The surface this binder covers is a largely hydrophobic, helical patch with charged residues at its rim, on a CRAL-TRIO domain-containing protein from Poales.

Target sequence: MTCPEDAPPATPLTENELLLKKSEVIKIQGPDKKGRPILRIVGKYFPANILKGESAEAALKGYLQKRILPELEKKPFVIVYIHTRVSRCDNFPGLSVLRSVLESVPDTVHEAIRKLFFVHPGLQSRIFFFTFGCIFFGPGLYAKLKYIARMEYLRPYIALEQLQIPDFVKEHDGTLEIHPLCDYGIVKPVCVEMEMDSRRWNLLDDFYDDLLLRGTKQAKLSEAF

The starting design is a helical minibinder of 63 residues: PSAAEEYLELLREMVKKYKGDPEKLYILIKLAQINGRIEYGVTDEQFFETLREVKKEIDDDDN

The predicted pose of the binder on its target:
């Protein structure tokens, strides 16, 4: 029996990279309606309570390099990032980690990304990327960002059966159909009679209005610059 | 680094990128202050100290 030397075995995964694989946070799916691979990323699946700081950074870089990028190499592809119900405490690896991972991806892979679909963005995500999107993603990738408020809005680009859409994402979509303003991250739970959520939203709106009206005075901004 | 520290590094980069467009920078700084306070625990003291530091860096580089 002969083992072809030009067919090397797959590089083994570390313990933390195996955790990422088992989490299903990053999977290749597809194709889209143009025959391109889909990189599905589910934010809620990231185990931030276990993977933190440098260990999260190393695991993400290693897993992408060993299992994801070789499958996407030199081909146009799209990204579907699902932000549904992401908790900053439980599911967010941190800004520095995400930026370091994005910067580690070769330019040829960045250029191969045709669209970045950002599913279920909240108001805070929209504000963050309006403010920092060019810096966080770089101007090339930021220009490819498209917000998707409801899964049905992907249908012009992707037959939804080509994605493994988690049940909690479908459930969230169902609540948006009852609250049309939820599409923009502005929500009042009219179909749920819970005053606590209404008070939180009103308080946040008042806080934003107060800060925007009082904001950085022109004199303070001039002093800074 | 804390979440606030990570956020303030983005603020520094944003200010440097838009230093030549003060009207746009003014709007972006106001949005960054609100988002930083609510989402990243950035105090006003930290925020304005960072702006002062980056302003000095820009002035030193221009000289």
């Amino acid at each position: 029996m002969t083992c072809p030397e030009d067919a090397p075995p797959a590089t083994p995964l570390t313990e933390n990279e195996l955790l990422l694989k088992k989490s299903e946070v990053i999977k290749i799916q597809g194709p889209d309606k143009k025959g391109r691979p889909i990189l599905r990323i589910v934010g809620k699946y990231f185990p931030a309570n276990i993977l933190k700081g440098e260990s999260a950074e190393a695991a993400l870089k290693g897993y992408l390099q060993k299992r994801i990028l070789p499958e996407l190499e030199k081909k146009p592809f799209v990204i579907v990032y699902i932000h549904t119900r992401v908790s900053r405490c439980d599911n967010f690896p941190g800004l520095s980690v995400l930026r370091s991972v994005l910067e580690s991806v070769p330019d040829t892979v960045h250029e191969a990304i045709r669209k970045l679909f950002f599913v279920h963005p909240g108001l805070q995500s929209r504000i963050f990327f309006f403010t920092f999107g060019c810096i966080f993603f770089g101007p090339g990738l930021y220009a490819k960002l498209k917000y998707i408020a409801r899964m049905e809005y992907l249908r012009p680009y992707i037959a939804l059966e080509q994605l493994q859409i988690p049940d909690f994402v479908k459930e969230h979509d169902g609540t948006l159909e009852i609250h049309p303003l939820c599409d923009y991250g502005i929500v009042k739970p009219v179909c749920v009679e819970m005053e606590m959520d209404s008070r939180r939203w009103n308080l946040l709106d008042d806080f934003y209005d107060d800060l925007l009206l009082r904001g950085t005075k022109q004199a303070k901004l001039s002093e800074a610059f | 680094p804390s979440a606030a520290e990570e956020y303030l590094e983005l603020l520094r980069e944003m200010v440097k990128k838009y230093k030549g467009d003060p009207e746009k920078l003014y709007i972006l700084i106001k949005l960054a202050q609100i988002n930083g306070r609510i989402e990243y625990g950035v105090t006003d003291e930290q925020f304005f100290e960072t702006l002062r530091e980056v302003k000095k860096e820009i002035d030193d580089d221009d000289n």

The binder's first helix lays Y7, L10 and M14 across a patch formed by the target's L95, F128 and F132, while its E13 pairs with the target's R99. The second helix covers the target's I127, F130, T131 and F132 and, along with the third, reaches the target's C-terminal stretch. All structures and binding effects here are computed, not measured, and may be mistaken. Each trial makes a replacement in the template, meaning the best design so far, and is compared with it.

In the first trial, A32E is likely a large setback. The alanine, in the binder's second helix, rests against the target's F132, and with glutamate the complex can no longer be modelled reliably. Presumably a longer, charged side chain finds neither room nor water beside that ring. The template keeps its alanine.

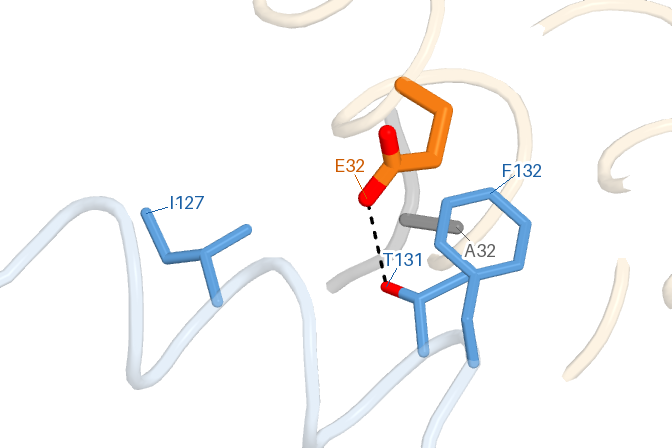
A32E is shown with the target's I127, T131 and F132, with the old side chain gray, the new one orange and target residues blue. These views use one predicted model apiece and draw its polar contacts as dashes; the discussion ignores those that don't recur across predictions.

Introduced into the template, K55R produces no net change in predicted binding. The lysine, in the third helix, lies against the target's F225, whereas arginine forms a salt bridge with the target's D210. As the binder shifts, its Y40 gains the target's F128 and its I29 loses F225. These exchanges seem to cancel, and lysine stays.

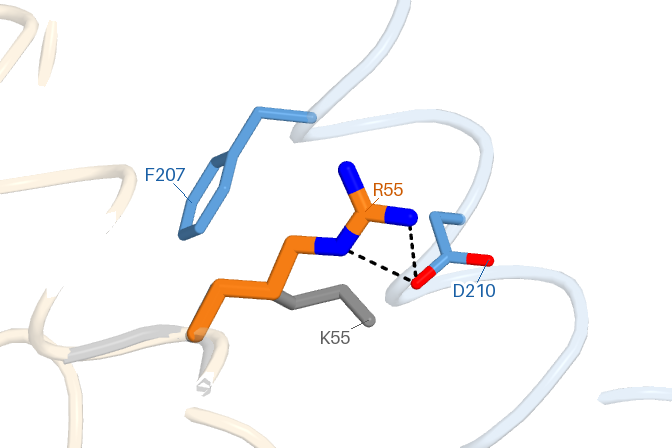
K55R is shown with the target's F207 and D210.

The next trial examines K55E, and predicted binding is diminished by it. The lysine's contact with the target's F225 gives way to an uncertain placement of the binder. This stretch of the target carries acids such as D210 and E223, which could explain why it accepts lysine or arginine more readily than glutamate. The replacement is dropped.

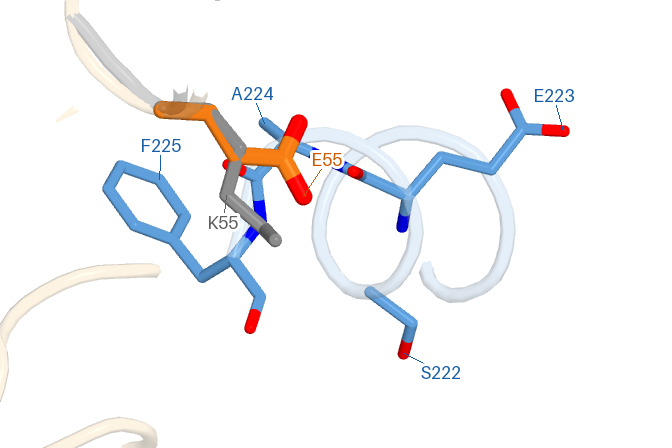
K55E is overlaid on the template's pose, beside the target's S222, E223, A224 and F225.

For the A3D variant, the predicted affinity improves greatly. Alanine, at the start of the first helix, has no consistent partner. Aspartate forms a salt bridge with the target's R88, lies against G94 and hydrogen bonds to the backbone of L95. The binder resettles, and its E6 trades hydrogen bonds to the target's L95 and S96 for a salt bridge with R99. Binder Y40 also gains the target's F128, while binder I29 loses F225. A short acid that engages both an arginine and the backbone plausibly pins down this end of the helix. A3D joins the template.

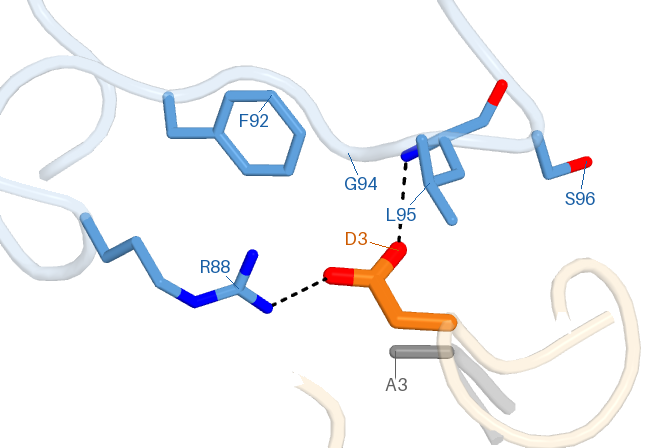
A3D is shown with the target's R88, F92, G94, L95 and S96.

Think of A32L as a large predicted downgrade. Where alanine fits against the target's F132, leucine leaves the binder without a dependable placement. Leucine ought to suit an aromatic neighbour chemically, so taken with the glutamate result this suggests a lack of space. Alanine remains.

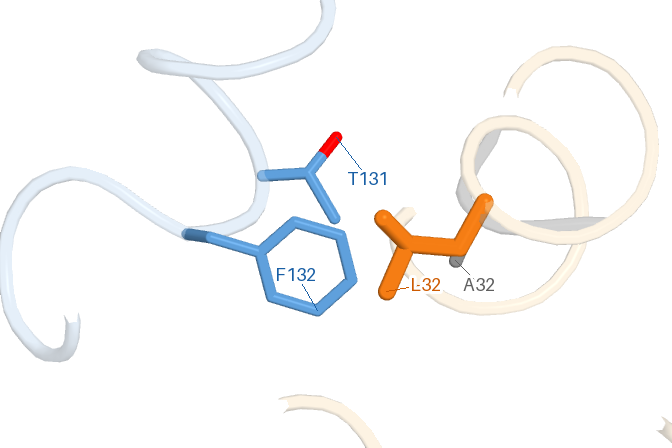
A32L is overlaid on the template's pose, beside the target's T131 and F132.

In the calculations, L28F leaves binding about the same. Leucine and phenylalanine both reach from the second helix to the target's F130 and T131, and a shift brings binder K17 against the target's I135. There appears to be room for a ring here but no reward for it, so leucine is kept.

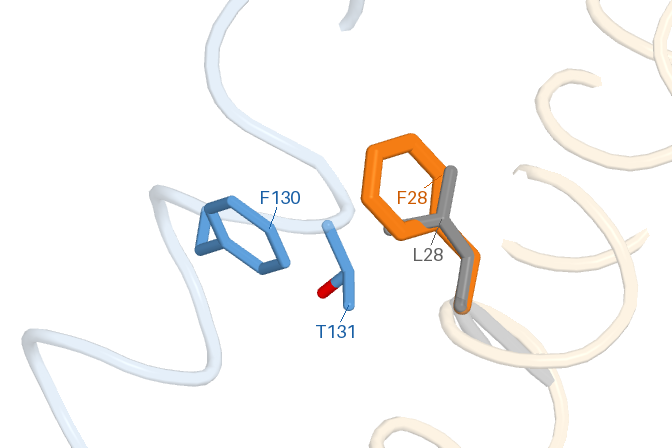
L28F is shown with the target's F130 and T131.

N35F is likely a wash. The asparagine, in the second helix, touches the target's I127, and phenylalanine extends this to Q124 and F128. Binder E6 and K17 gain contact with the target's R99 and I135, respectively, but binder Y7 and Y40 lose F128 and binder M14 loses I135. The new ring seems to take over surface that its neighbours were already covering, and it is not retained.

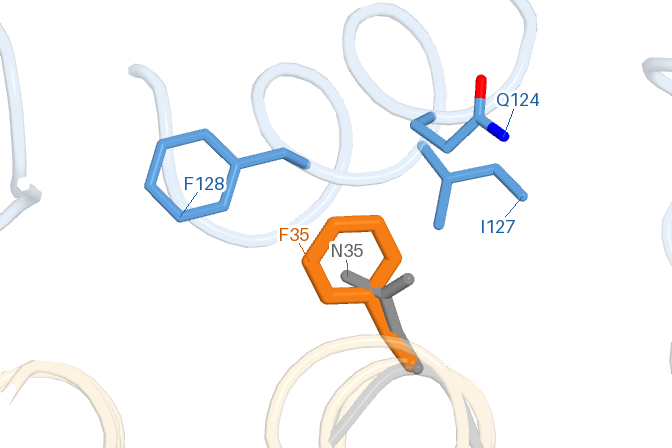
N35F is shown with the target's Q124, I127 and F128.

Placed in the template, L11N produces a large loss in predicted binding. The leucine, in the first helix, only grazes the target's F132. Asparagine makes fuller contact with it, but binder A32 loses that ring and binder K17 loses the target's C134. New contacts from binder K30 to the target's W201, and a salt bridge from binder D44 to the target's R200, do not compensate. Leucine may support the binder's own helical packing, which a polar residue poorly suited to helices would disturb. It stays.

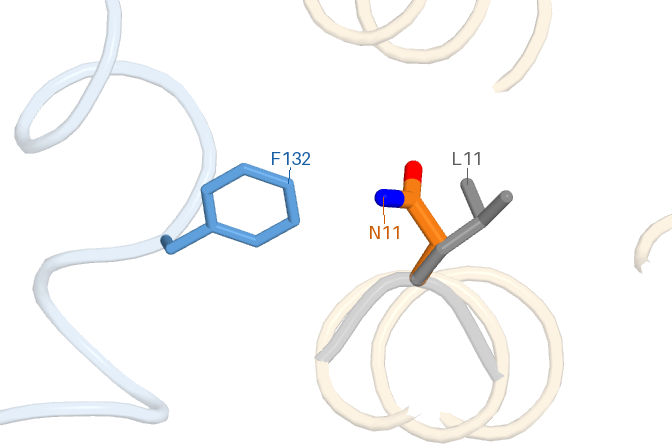
L11N is shown with the target's F132.

Here E39W is examined, and modelled binding is enhanced by it. Both residues, late in the second helix, lie against the target's Q124 and take part in a backbone hydrogen bond with its R88. The binder shifts but keeps the same partners, so the contacts do not explain the gain. Perhaps the broad indole covers this spot better than a carboxylate does. E39W is carried forward alongside A3D.

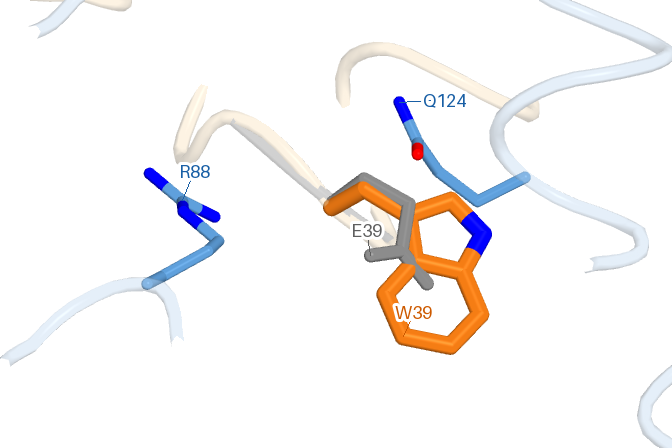
E39W is shown with the target's R88 and Q124.

For the Y40F variant, the computed affinity holds steady. This second-helix ring stays against the target's L95 and F128, but without the hydroxyl its hydrogen bond to Q124 is gone. Binder E6 settles against the target's R99, and binder V15 leaves F225. The hydroxyl appears dispensable as long as the ring is there, though the template keeps tyrosine.

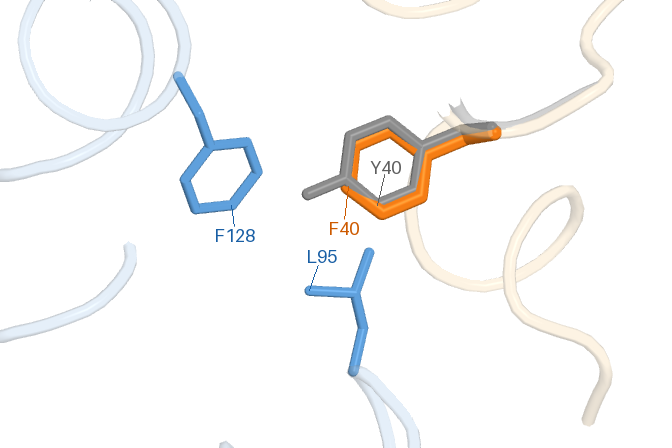
Y40F is shown with the target's L95 and F128.

A32K can be thought of as a large downgrade to predicted binding. Alanine's contact with the target's F132 again gives way to a complex that cannot be placed with any certainty. An acid, a hydrophobe and a base have now fared alike, and all are larger than alanine. The simplest reading is that the helix approaches the target too closely for a big side chain, so alanine stays.

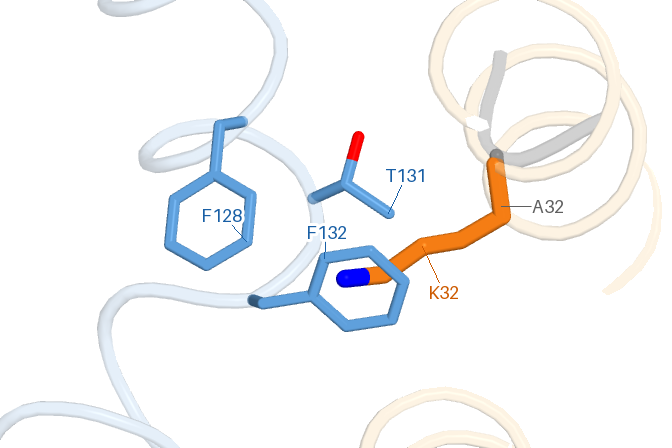
A32K is overlaid on the template's pose, beside the target's F128, T131 and F132.

R52Q is predicted to leave binding essentially unchanged. Neither arginine nor glutamine at this third-helix position holds a lasting contact with the target. Binder E6 and I29 pick up the target's R99 and F207, respectively, while binder V15 and K55 let go of F225. The charge here seems to contribute little, and the replacement is set aside.

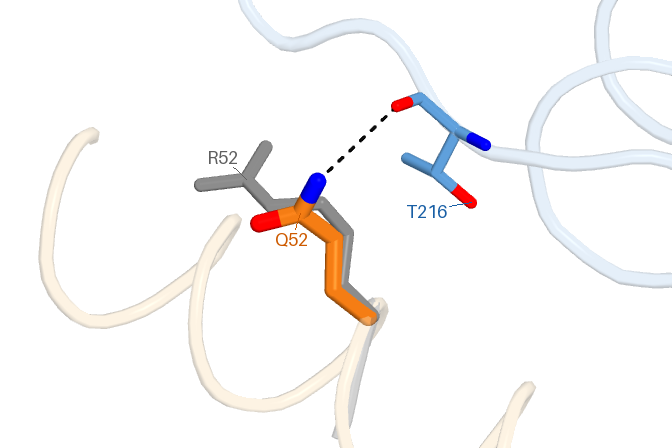
R52Q is shown with the target's T216.

Y26I, in the second helix, is likely a wash. Tyrosine merely brushes the target's Q218 and S222, and after a shift isoleucine just as lightly brushes D205 and D209. Binder V15 loses the target's F225. Neither side chain is well seated, which probably accounts for the indifference, and the template is unchanged.

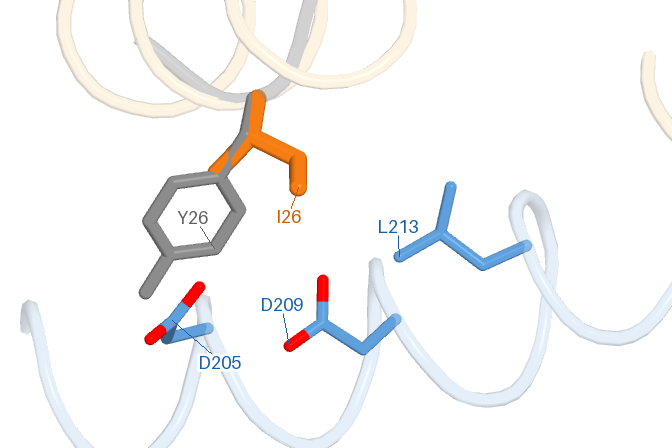
Y26I is shown with the target's D205, D209 and L213.

Introduced into the third helix, F48Y brings no net change in expected binding. In this template the phenylalanine has no stable partner, while tyrosine lies against the target's R200, L203 and L204. Binder E6 gains the target's R99, but binder V15 and K55 lose F225. One peripheral contact apparently substitutes for another, and phenylalanine is kept.

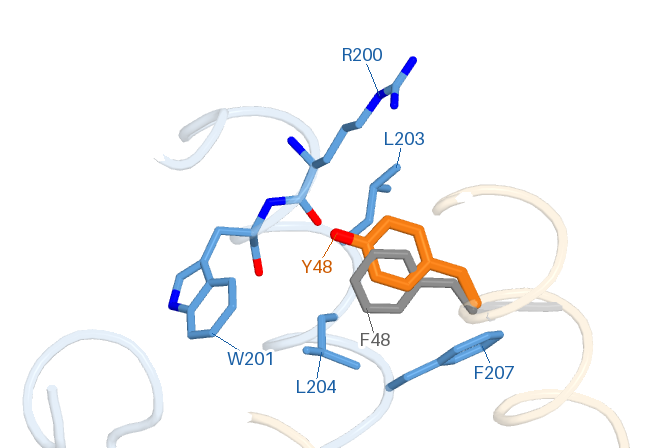
F48Y is shown with the target's R200, W201, L203, L204 and F207.

With K30E, predicted binding is unaffected. The lysine, in the second helix, only skims the target's Q218, and glutamate finds no regular partner as the binder shifts. That a charge reversal passes unnoticed suggests the position lies outside the working interface. Lysine remains.

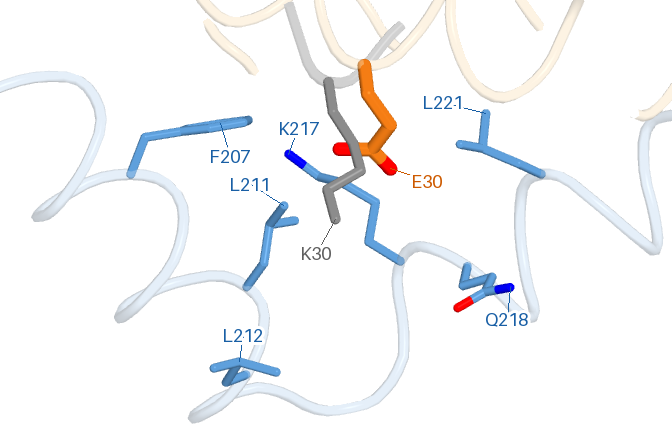
K30E is shown with the target's F207, L211, L212, K217, Q218 and L221.

For the K17Y variant, the predicted affinity improves. The lysine, toward the end of the first helix, touches the target's C134, and tyrosine covers both C134 and I135 as the binder adjusts. A flat ring probably suits this nonpolar edge better than a flexible, charged chain. K17Y enters the template.

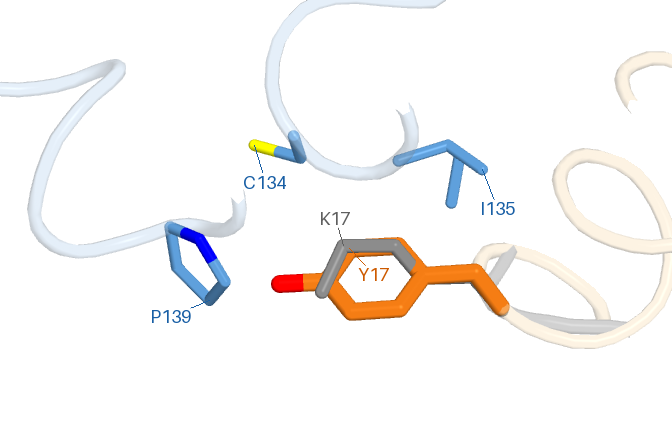
K17Y is shown with the target's C134, I135 and P139.

The best design overall is therefore A3D+K17Y+E39W. It is predicted to bind far better than the starting design, and its interface is modelled with confidence.

Final sequence: PSDAEEYLELLREMVKYYKGDPEKLYILIKLAQINGRIWYGVTDEQFFETLREVKKEIDDDDN

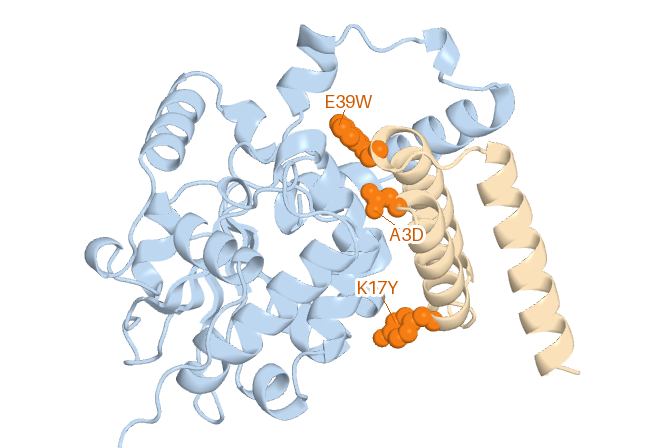
The whole final complex is shown with the target pale blue, the binder pale orange and the side chains that differ from the start as orange spheres.

The predictions favor a binder centred on the target's L95, F128 and F132 and the neighbouring F130, T131 and I135. Hydrophobic side chains cover this surface: binder Y7, L10 and M14 from the first helix, and L28, L31 and an aromatic ring at 40 from the second. Among them, position 32 does best as alanine, close against the target's F132.

At the rim, the predictions favor acids facing the target's arginines, above all binder D3 at R88 and the L95 backbone, with binder E6 and E13 at R99. They also favor aromatics at the edges, with binder Y17 over the target's C134 and I135 and binder W39 beside its Q124.

They disfavor a large side chain at binder position 32, a polar asparagine in place of L11 and, as tested in the starting design, an acid at 55. Contacts with the target's C-terminal stretch come and go with little predicted benefit, and an added ring at binder position 28 or 35 offers no computed advantage.